Biochemist: The target is uracil-DNA glycosylase, possibly just one domain of it, and the site is a surface of helices and loops. The binder is an antibody Fv.

The target sequence is: MSNVCRWYDQTSGMKRAWDKGLLAKAWIDNYCLNGGKNCVRKRRFETEGYVSPDYVLPDGTVDEKLKEARDKGIF

The starting design is: VH: QVQLQESGPGLVKPSQTLSLTCSFSGFSLSSDDFVAGWIRQPSGKGLEWLAHILSTGKTFYNPSLKSRLTISKDTSKNQVSLKITSVTAADTAVYFCAHSGSTPPGLAYWGQGTLVTVSS VL: DIQMTQSTSSLSASVGDRVTITCRASQSVYGILNWYQQKPGKAVKLLIYYANYLQSGVPSRFSGSGSGTDYTLTISSLQQEDFATYFCQQFDRLRLTFGQGTKLEIK

Co-folded model of the target and the binder:
């Protein structure tokens, strides 16, 4: 896709959560398939080198259901 | 098929600058997203990360060595380079270049390594 | 910087054994932890990324688990080709820190 965020496949917990059926499609469509526009995860990676945990959403908020699933090794 | 090949001087005298080059094949530094970098391993010891460079040009350095390190890329030659100034015997190691690839966030591709010995 | 500790430097095992290698971080790494295999004369090989995801081409006998500060690599049925040194590694703002390595040897 021409609008895929450059880091979606390499560093993105969003792709992993999506592949396991744990993430609403809107997050993928509005951020990861929209060039990463306004994505806090992308911004912090590119400016700070910070790799956001797999349960931090593109708006920078922690999703507690994802965090629990990640802590249990579900994804 | 992505391959990485390190090139270095083999032997360097103390106080000199060590220059290393990593040549890529099967991957283009001018058209692809990447994280690339350098890791070293002294004989019989663990791995020590030195530096990374992103496709955006942003660089990151091991803070314990930062003042002596410079990483750069040359997209026209498909190469990433590392310089270490003021070398000592402690810089004797096998030097590896590595590349993230387009899949996992880890360093999916590594070169075979090149030995650099610092000896008077 | 985050320190990565592999408390066991050398581990002896036989073909067919279940082997577990541990790694502890000095602070939480939030599952952003990778495992590598190193054999003499060969390129380092990525095995596991993000704590529990298997890299393409890696046999299914390898698995990873853990969260927070404590992580493990498991080989469910050890094969002759698995005798190597294993490193854990974390990302902190693209500043990588490796564990000291665990050498897996023939018993």
């Amino acid at each position: 896709m021409s609008n895929v965020c450059r880091w979606y496949d390499q560093t993105s917990g969003m792709k992993r959560a999506w592949d396991k059926g744990l993430l609403a499609k809107a997050w993928i469509d509005n951020y990861c398939l929209n060039g990463g526009k306004n994505c806090v995860r992308k911004r912090r990676f590119e400016t700070e080198g910070y790799v956001s945990p797999d349960y931090v959403l593109p708006d920078g908020t922690v999703d507690e259901k994802l965090k629990e699933a990640r802590d249990k090794g579900i994804f | 098929q992505v391959q990485l090949q390190e090139s270095g001087p083999g032997l360097v005298k103390p106080s000199q600058t060590l220059s290393l080059t990593c040549s890529f094949s099967g991957f283009s530094l001018s058209s692809d997203d990447f994280v690339a970098g350098w890791i070293r391993q002294p004989s019989g010891k663990g791995l020590e990360w030195l530096a990374h460079i992103l496709s955006t040009g942003k660089t990151f350095y091991n803070p314990s060595l930062k003042s002596r390190l410079t990483i750069s890329k040359d997209t026209s030659k498909n190469q990433v380079s590392l310089k270490i100034t003021s070398v000592t015997a402690a810089d004797t190691a096998v030097y590896f270049c590595a590349h993230s690839g387009s899949t996992p966030p880890g360093l999916a591709y590594w070169g075979q390594g090149t030995l650099v010995t610092v000896s008077s | 910087d985050i320190q990565m500790t592999q408390s066991t430097s050398s581990l002896s095992a036989s073909v067919g054994d279940r082997v577990t290698i541990t790694c502890r971080a000095s602070q939480s790494v939030y599952g952003i932890l990778n495992w590598y295999q190193q054999k003499p004369g060969k390129a380092v090989k990525l095995l596991i990324y993000y704590a529990n995801y298997l890299q393409s081409g890696v046999p299914s006998r390898f698995s990873g688990s853990g969260s927070g500060t404590d992580y493990t690599l498991t080989i469910s049925s050890l094969q002759q080709e698995d005798f190597a040194t294993y490193f854990c590694q974390q990302f902190d703002r693209l500043r990588l820190t490796f564990g000291q390595g665990t050498k897996l040897e023939i018993k």

Structural biologist: Every structure and effect on binding here is computed rather than measured. HC and LC mark the binder's heavy and light chains, each numbered sequentially. Each candidate is built on and compared with the reference, the best design so far.

Biochemist: Is leucine in place of HC Pro104, in CDR-H3, worth pursuing?

Structural biologist: Not for binding, which is predicted to be about unchanged. Proline only grazes target Gln10, whereas leucine rests against target Trp7, Thr11 and Phe45. The contacts don't explain why this brings no gain. Proline stays.

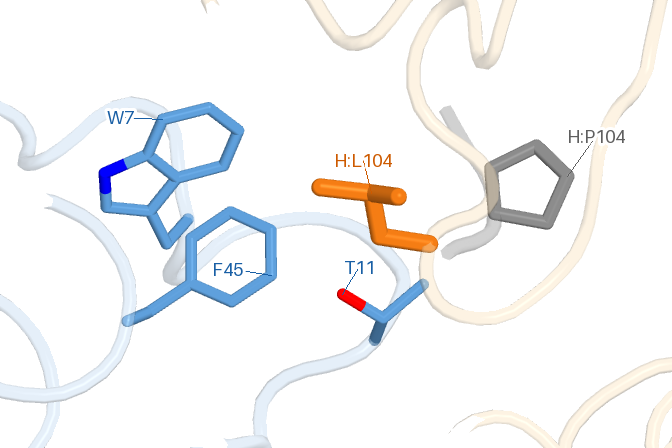
Leucine (orange) in place of HC Pro104 (gray), with target Trp7, Thr11 and Phe45 (blue), and the old binder laid onto the new pose. Dashes in these pictures mark polar contacts in a single prediction; the discussion ignores those that don't recur across predictions.

Biochemist: Evaluate asparagine in place of HC Asp33, in CDR-H1.

Structural biologist: It probably underperforms the reference. Aspartate lies against target Arg6 and forms a salt bridge with it. Asparagine has a similar shape without the charge, so it may occupy the space without supplying the attraction. That is tentative, because this candidate cannot be placed reliably on the target.

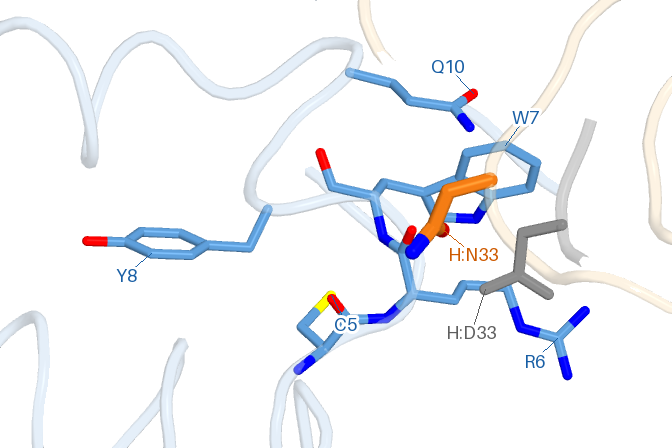
Asparagine in place of HC Asp33, laid onto the earlier pose, with target Cys5, Arg6, Trp7, Tyr8 and Gln10.

Biochemist: Could tyrosine in place of LC Arg93, in CDR-L3, cost the binder some grip?

Structural biologist: Yes, the predicted grip loosens. Arginine leans on target Tyr50 but sits near target Arg44, another positive charge. Removing that repulsion might seem helpful, yet the tyrosine candidate's pose is uncertain, leaving no dependable contacts to explain the decline.

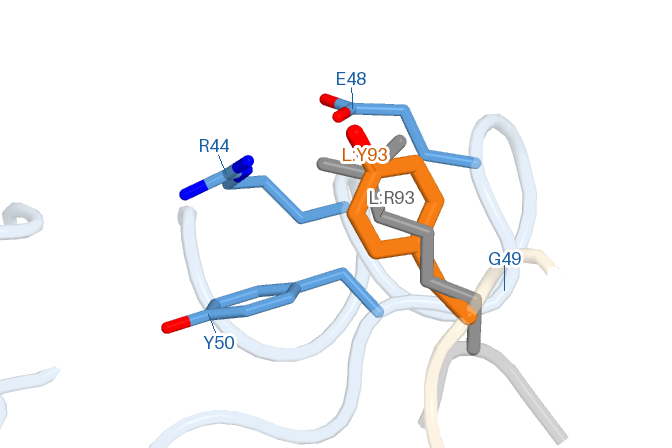
Tyrosine in place of LC Arg93, with target Arg44, Glu48, Gly49 and Tyr50.

Biochemist: Against the reference, does leucine in place of LC Asp92, also in CDR-L3, improve binding?

Structural biologist: Yes, predicted binding improves. Aspartate hardly reaches target Gly49. Leucine packs against target Tyr50, and its backbone hydrogen-bonds to that of target Val51. Elsewhere, HC Thr56 gains contact with target Arg6. A nonpolar side chain plausibly suits the aromatic ring better than a carboxylate does, letting the backbones pair. This becomes the reference.

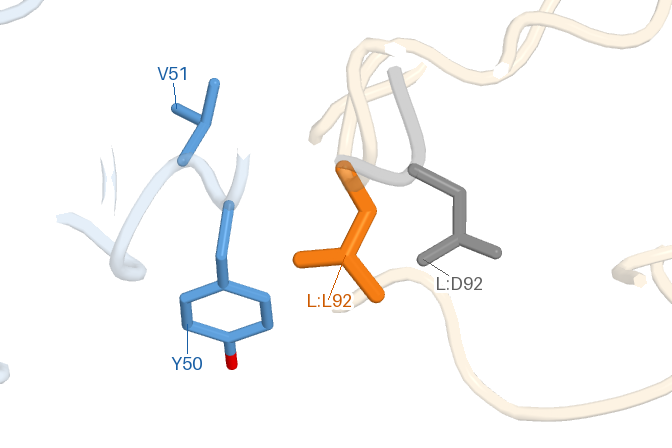
Leucine in place of LC Asp92, with target Tyr50 and Val51.

Biochemist: Is glycine in place of HC Asp33 worth pursuing?

Structural biologist: Yes, it is predicted to bind far better. Aspartate's salt bridge to target Arg6 goes, as do hydrogen bonds from HC Asp33, Ser100 and Gly101 to target Gln10. Glycine merely brushes target Arg6 and Trp7. However, neighbouring HC Asp32 takes over the packing and salt bridge with that arginine, HC Thr103 meets target Thr11, and LC Arg93 is no longer close to target Arg44.

Glycine's small size and flexibility may allow a rearrangement that asparagine does not, which would explain why two ways of removing the same charge fare so differently. The glycine is carried forward.

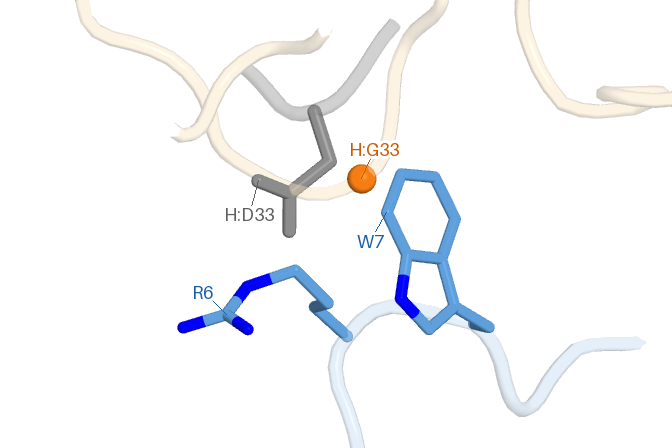
Glycine in place of HC Asp33, with target Arg6 and Trp7.

Biochemist: How does leucine in place of LC Tyr30, in CDR-L1, compare with the reference?

Structural biologist: It probably underperforms by a wide margin. Tyrosine sits against target Pro53, while leucine only skims target Tyr50, Pro53 and Tyr55. HC Thr103 also loses target Thr11. Aromatic faces pair well with proline rings, and a branched aliphatic side chain seems a poor substitute here.

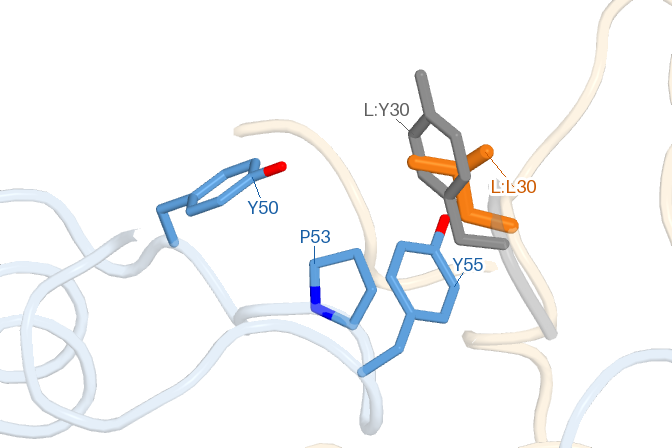
Leucine in place of LC Tyr30, with target Tyr50, Pro53 and Tyr55.

Biochemist: Could phenylalanine in place of LC Leu92 weaken the binder's hold?

Structural biologist: Yes, the modelled hold weakens greatly. Phenylalanine keeps leucine's contact with target Tyr50 and the backbone bond to target Val51, and even adds target Pro53. But across the interface, target Arg6 loses its salt bridge with HC Asp32 and its packing with HC Thr56. The larger ring may fit locally at the heavy chain's expense. Leucine stays.

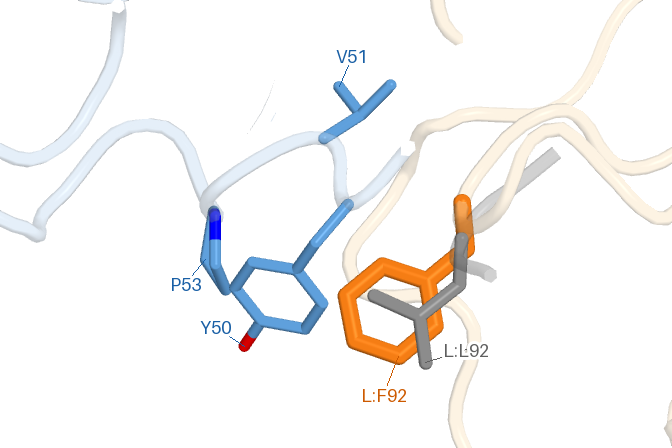
Phenylalanine in place of LC Leu92, with target Tyr50, Val51 and Pro53.

Biochemist: Does leucine in place of HC Phe34, in CDR-H1, improve on the reference?

Structural biologist: No, predicted binding declines. Both residues make only glancing contact with target Trp7, so the contacts don't account for the difference. Perhaps the ring supports the shape of its own loop.

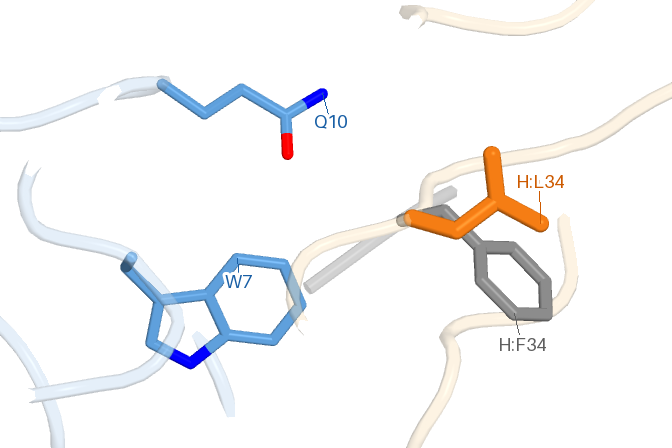
Leucine in place of HC Phe34, with target Trp7 and Gln10.

Biochemist: Is arginine in place of LC Tyr53, in CDR-L2, worth taking further?

Structural biologist: Not for binding, which is expected to stay about level. Tyrosine packs against target Arg16 and Phe75, hydrogen-bonding to the former and to the latter's backbone. Arginine keeps the packing with target Arg16 and forms a salt bridge with target Asp54, but brings positive charge near target Arg16 and Arg70. Gains and losses may cancel, and the reference keeps tyrosine.

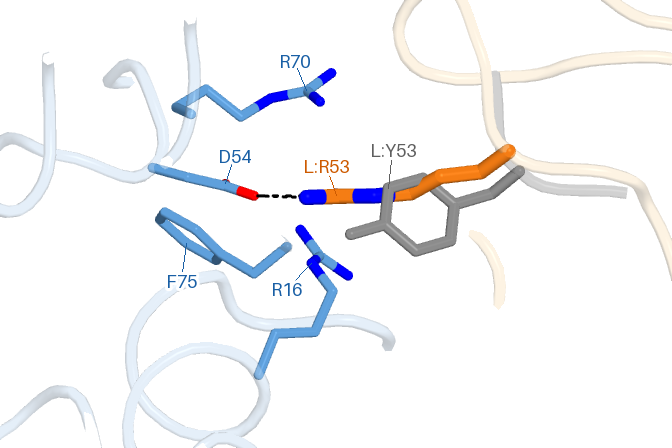
Arginine in place of LC Tyr53, with target Arg16, Asp54, Arg70 and Phe75.

Biochemist: Evaluate threonine in place of HC Phe34.

Structural biologist: It probably falls far below the reference. Phenylalanine's faint touch on target Trp7 gives way to no stable target contact, and HC Thr56 loses target Arg6. With leucine predicted worse and the smaller, more polar threonine much worse, I infer that hydrophobic bulk here helps hold the binding loops in position.

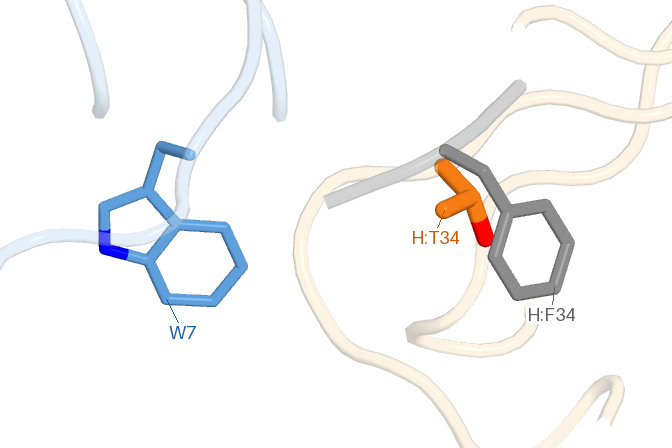
Threonine in place of HC Phe34, with target Trp7.

Biochemist: Could tyrosine in place of LC Gly31, in CDR-L1, cost some grip?

Structural biologist: No, the predicted grip tightens. Glycine scarcely meets target Arg70. Tyrosine lies against target Arg70 and Asp71, both in a helix, and hydrogen-bonds to the aspartate. A broad ring with a polar tip suits such charged side chains, and it appears to fill unused space without displacing other contacts. This candidate becomes the reference.

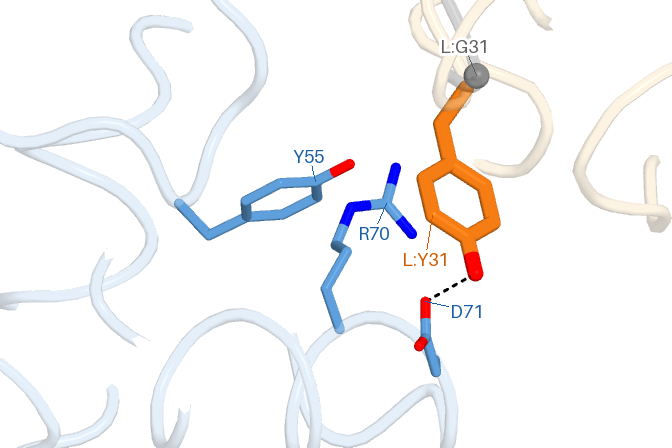
Tyrosine in place of LC Gly31, with target Tyr55, Arg70 and Asp71.

Biochemist: Compared with that reference, does valine in place of LC Ile32, next along the loop, improve binding?

Structural biologist: No, computed binding declines. Isoleucine spans target Val51 and Pro53, while valine, one carbon smaller, reaches only the first. LC Tyr31 picks up target Tyr55, but that apparently fails to make up for losing the proline.

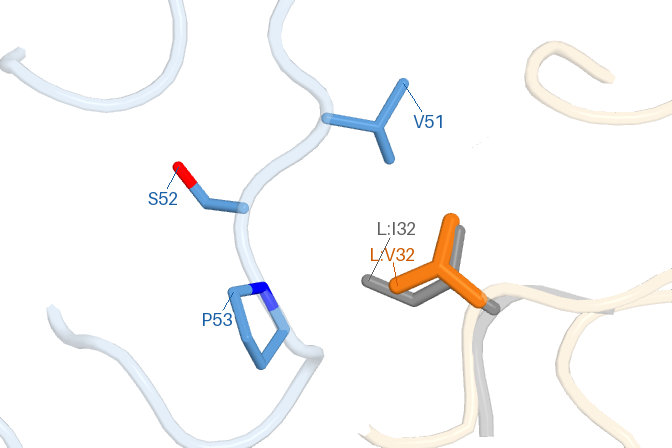
Valine in place of LC Ile32, with target Val51, Ser52 and Pro53.

Biochemist: Is threonine in place of LC Tyr53 worth pursuing?

Structural biologist: No, it is predicted to bind far worse. Tyrosine's packing and hydrogen bonds with target Arg16 and Phe75 disappear, leaving only a marginal contact with the arginine. Since a long arginine is tolerated at this position and a short threonine is not, reach seems to matter more than simply having a hydroxyl.

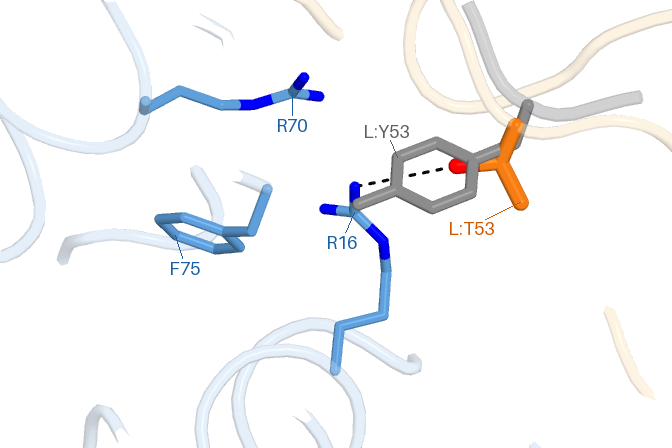
Threonine in place of LC Tyr53, with target Arg16, Arg70 and Phe75.

Biochemist: How does tryptophan in place of HC Leu54, in CDR-H2, compare with the reference?

Structural biologist: It probably does much worse. Leucine nestles against target Trp7, Phe45 and Glu46. Tryptophan keeps the first two and trades the glutamate for target Thr11. LC Leu94 gains a backbone hydrogen bond with target Gly49, but HC Val35 loses target Phe45, and HC Phe60 loses target Thr47 and Glu48. The bulky indole may wedge its neighbours away from that target helix.

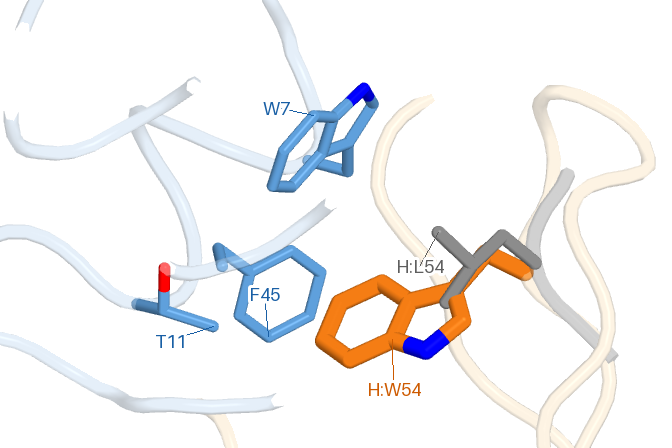
Tryptophan in place of HC Leu54, with target Trp7, Thr11 and Phe45, and the old binder laid onto the new pose.

Biochemist: Could asparagine in place of LC Leu94, in CDR-L3, loosen the grip?

Structural biologist: Yes, the predicted grip loosens sharply. Both residues rest on target Gly49, and asparagine adds a hydrogen bond to the backbone of target Glu48, but the pose shifts. HC Asp32 exchanges its packing against target Arg6 for a backbone hydrogen bond, gains a salt bridge with target Lys42, and approaches the like-charged target Glu46. HC Leu54 loses target Trp7, and HC Thr56 loses target Arg6. The new polar bonds seem not to repay the lost packing.

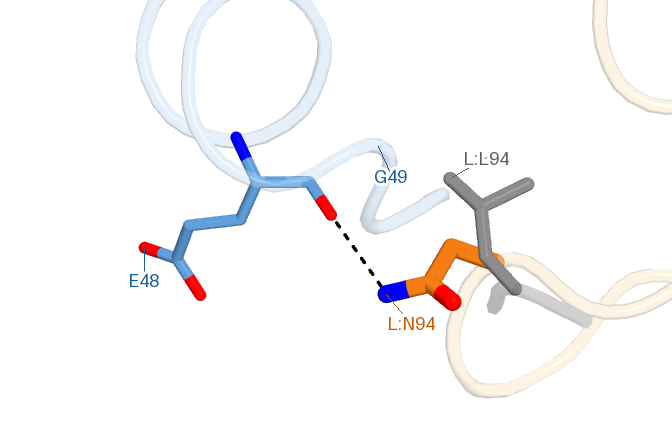
Asparagine in place of LC Leu94, with target Glu48 and Gly49.

Biochemist: Which design is best overall?

Structural biologist: The one combining leucine in place of LC Asp92, glycine in place of HC Asp33 and tyrosine in place of LC Gly31. It is predicted to bind far better than the start, with a confidently modelled interface.

Its sequence is: VH: QVQLQESGPGLVKPSQTLSLTCSFSGFSLSSDGFVAGWIRQPSGKGLEWLAHILSTGKTFYNPSLKSRLTISKDTSKNQVSLKITSVTAADTAVYFCAHSGSTPPGLAYWGQGTLVTVSS VL: DIQMTQSTSSLSASVGDRVTITCRASQSVYYILNWYQQKPGKAVKLLIYYANYLQSGVPSRFSGSGSGTDYTLTISSLQQEDFATYFCQQFLRLRLTFGQGTKLEIK

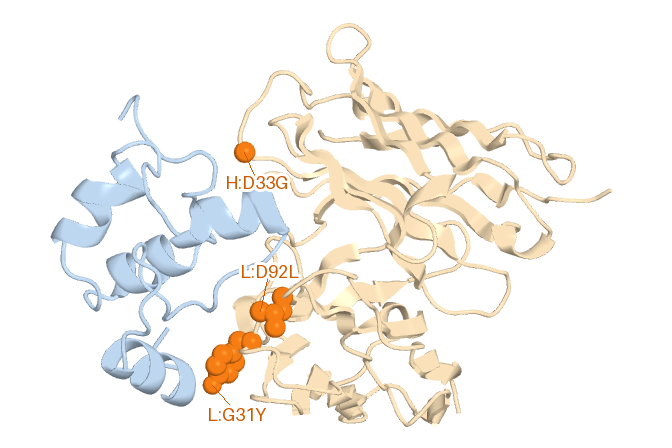
The whole final complex, with the target pale blue, the binder pale orange and the side chains that differ from the start as orange spheres.

Biochemist: What does this target want from a binder?

Structural biologist: Along the target loop bearing Gly49, Tyr50, Val51 and Pro53, the predictions favor closely fitted nonpolar and aromatic side chains: LC Tyr30, Ile32, Leu92 and Leu94. At the charged surface, they favor long side chains that both pack and make polar bonds, with LC Tyr31 on target Arg70 and Asp71, and LC Tyr53 on target Arg16 and Phe75. Arginine does about as well at that last position.

On the heavy chain, they favor HC Gly33, with HC Asp32 pairing with target Arg6, the aromatic HC Phe34 despite its minimal contact, and the medium-sized HC Leu54 against target Trp7 and Phe45. HC Val35 and Phe60 and LC Tyr50 and Phe91 also line the modelled interface, though no candidate tests them.

The predictions argue against shrinking LC Tyr30, Ile32 or Tyr53 or HC Phe34, enlarging LC Leu92 or HC Leu54, and putting asparagine in place of LC Leu94 or HC Asp33, or tyrosine in place of LC Arg93. Overall, they favor a new contact when the packing across the rest of the interface survives it.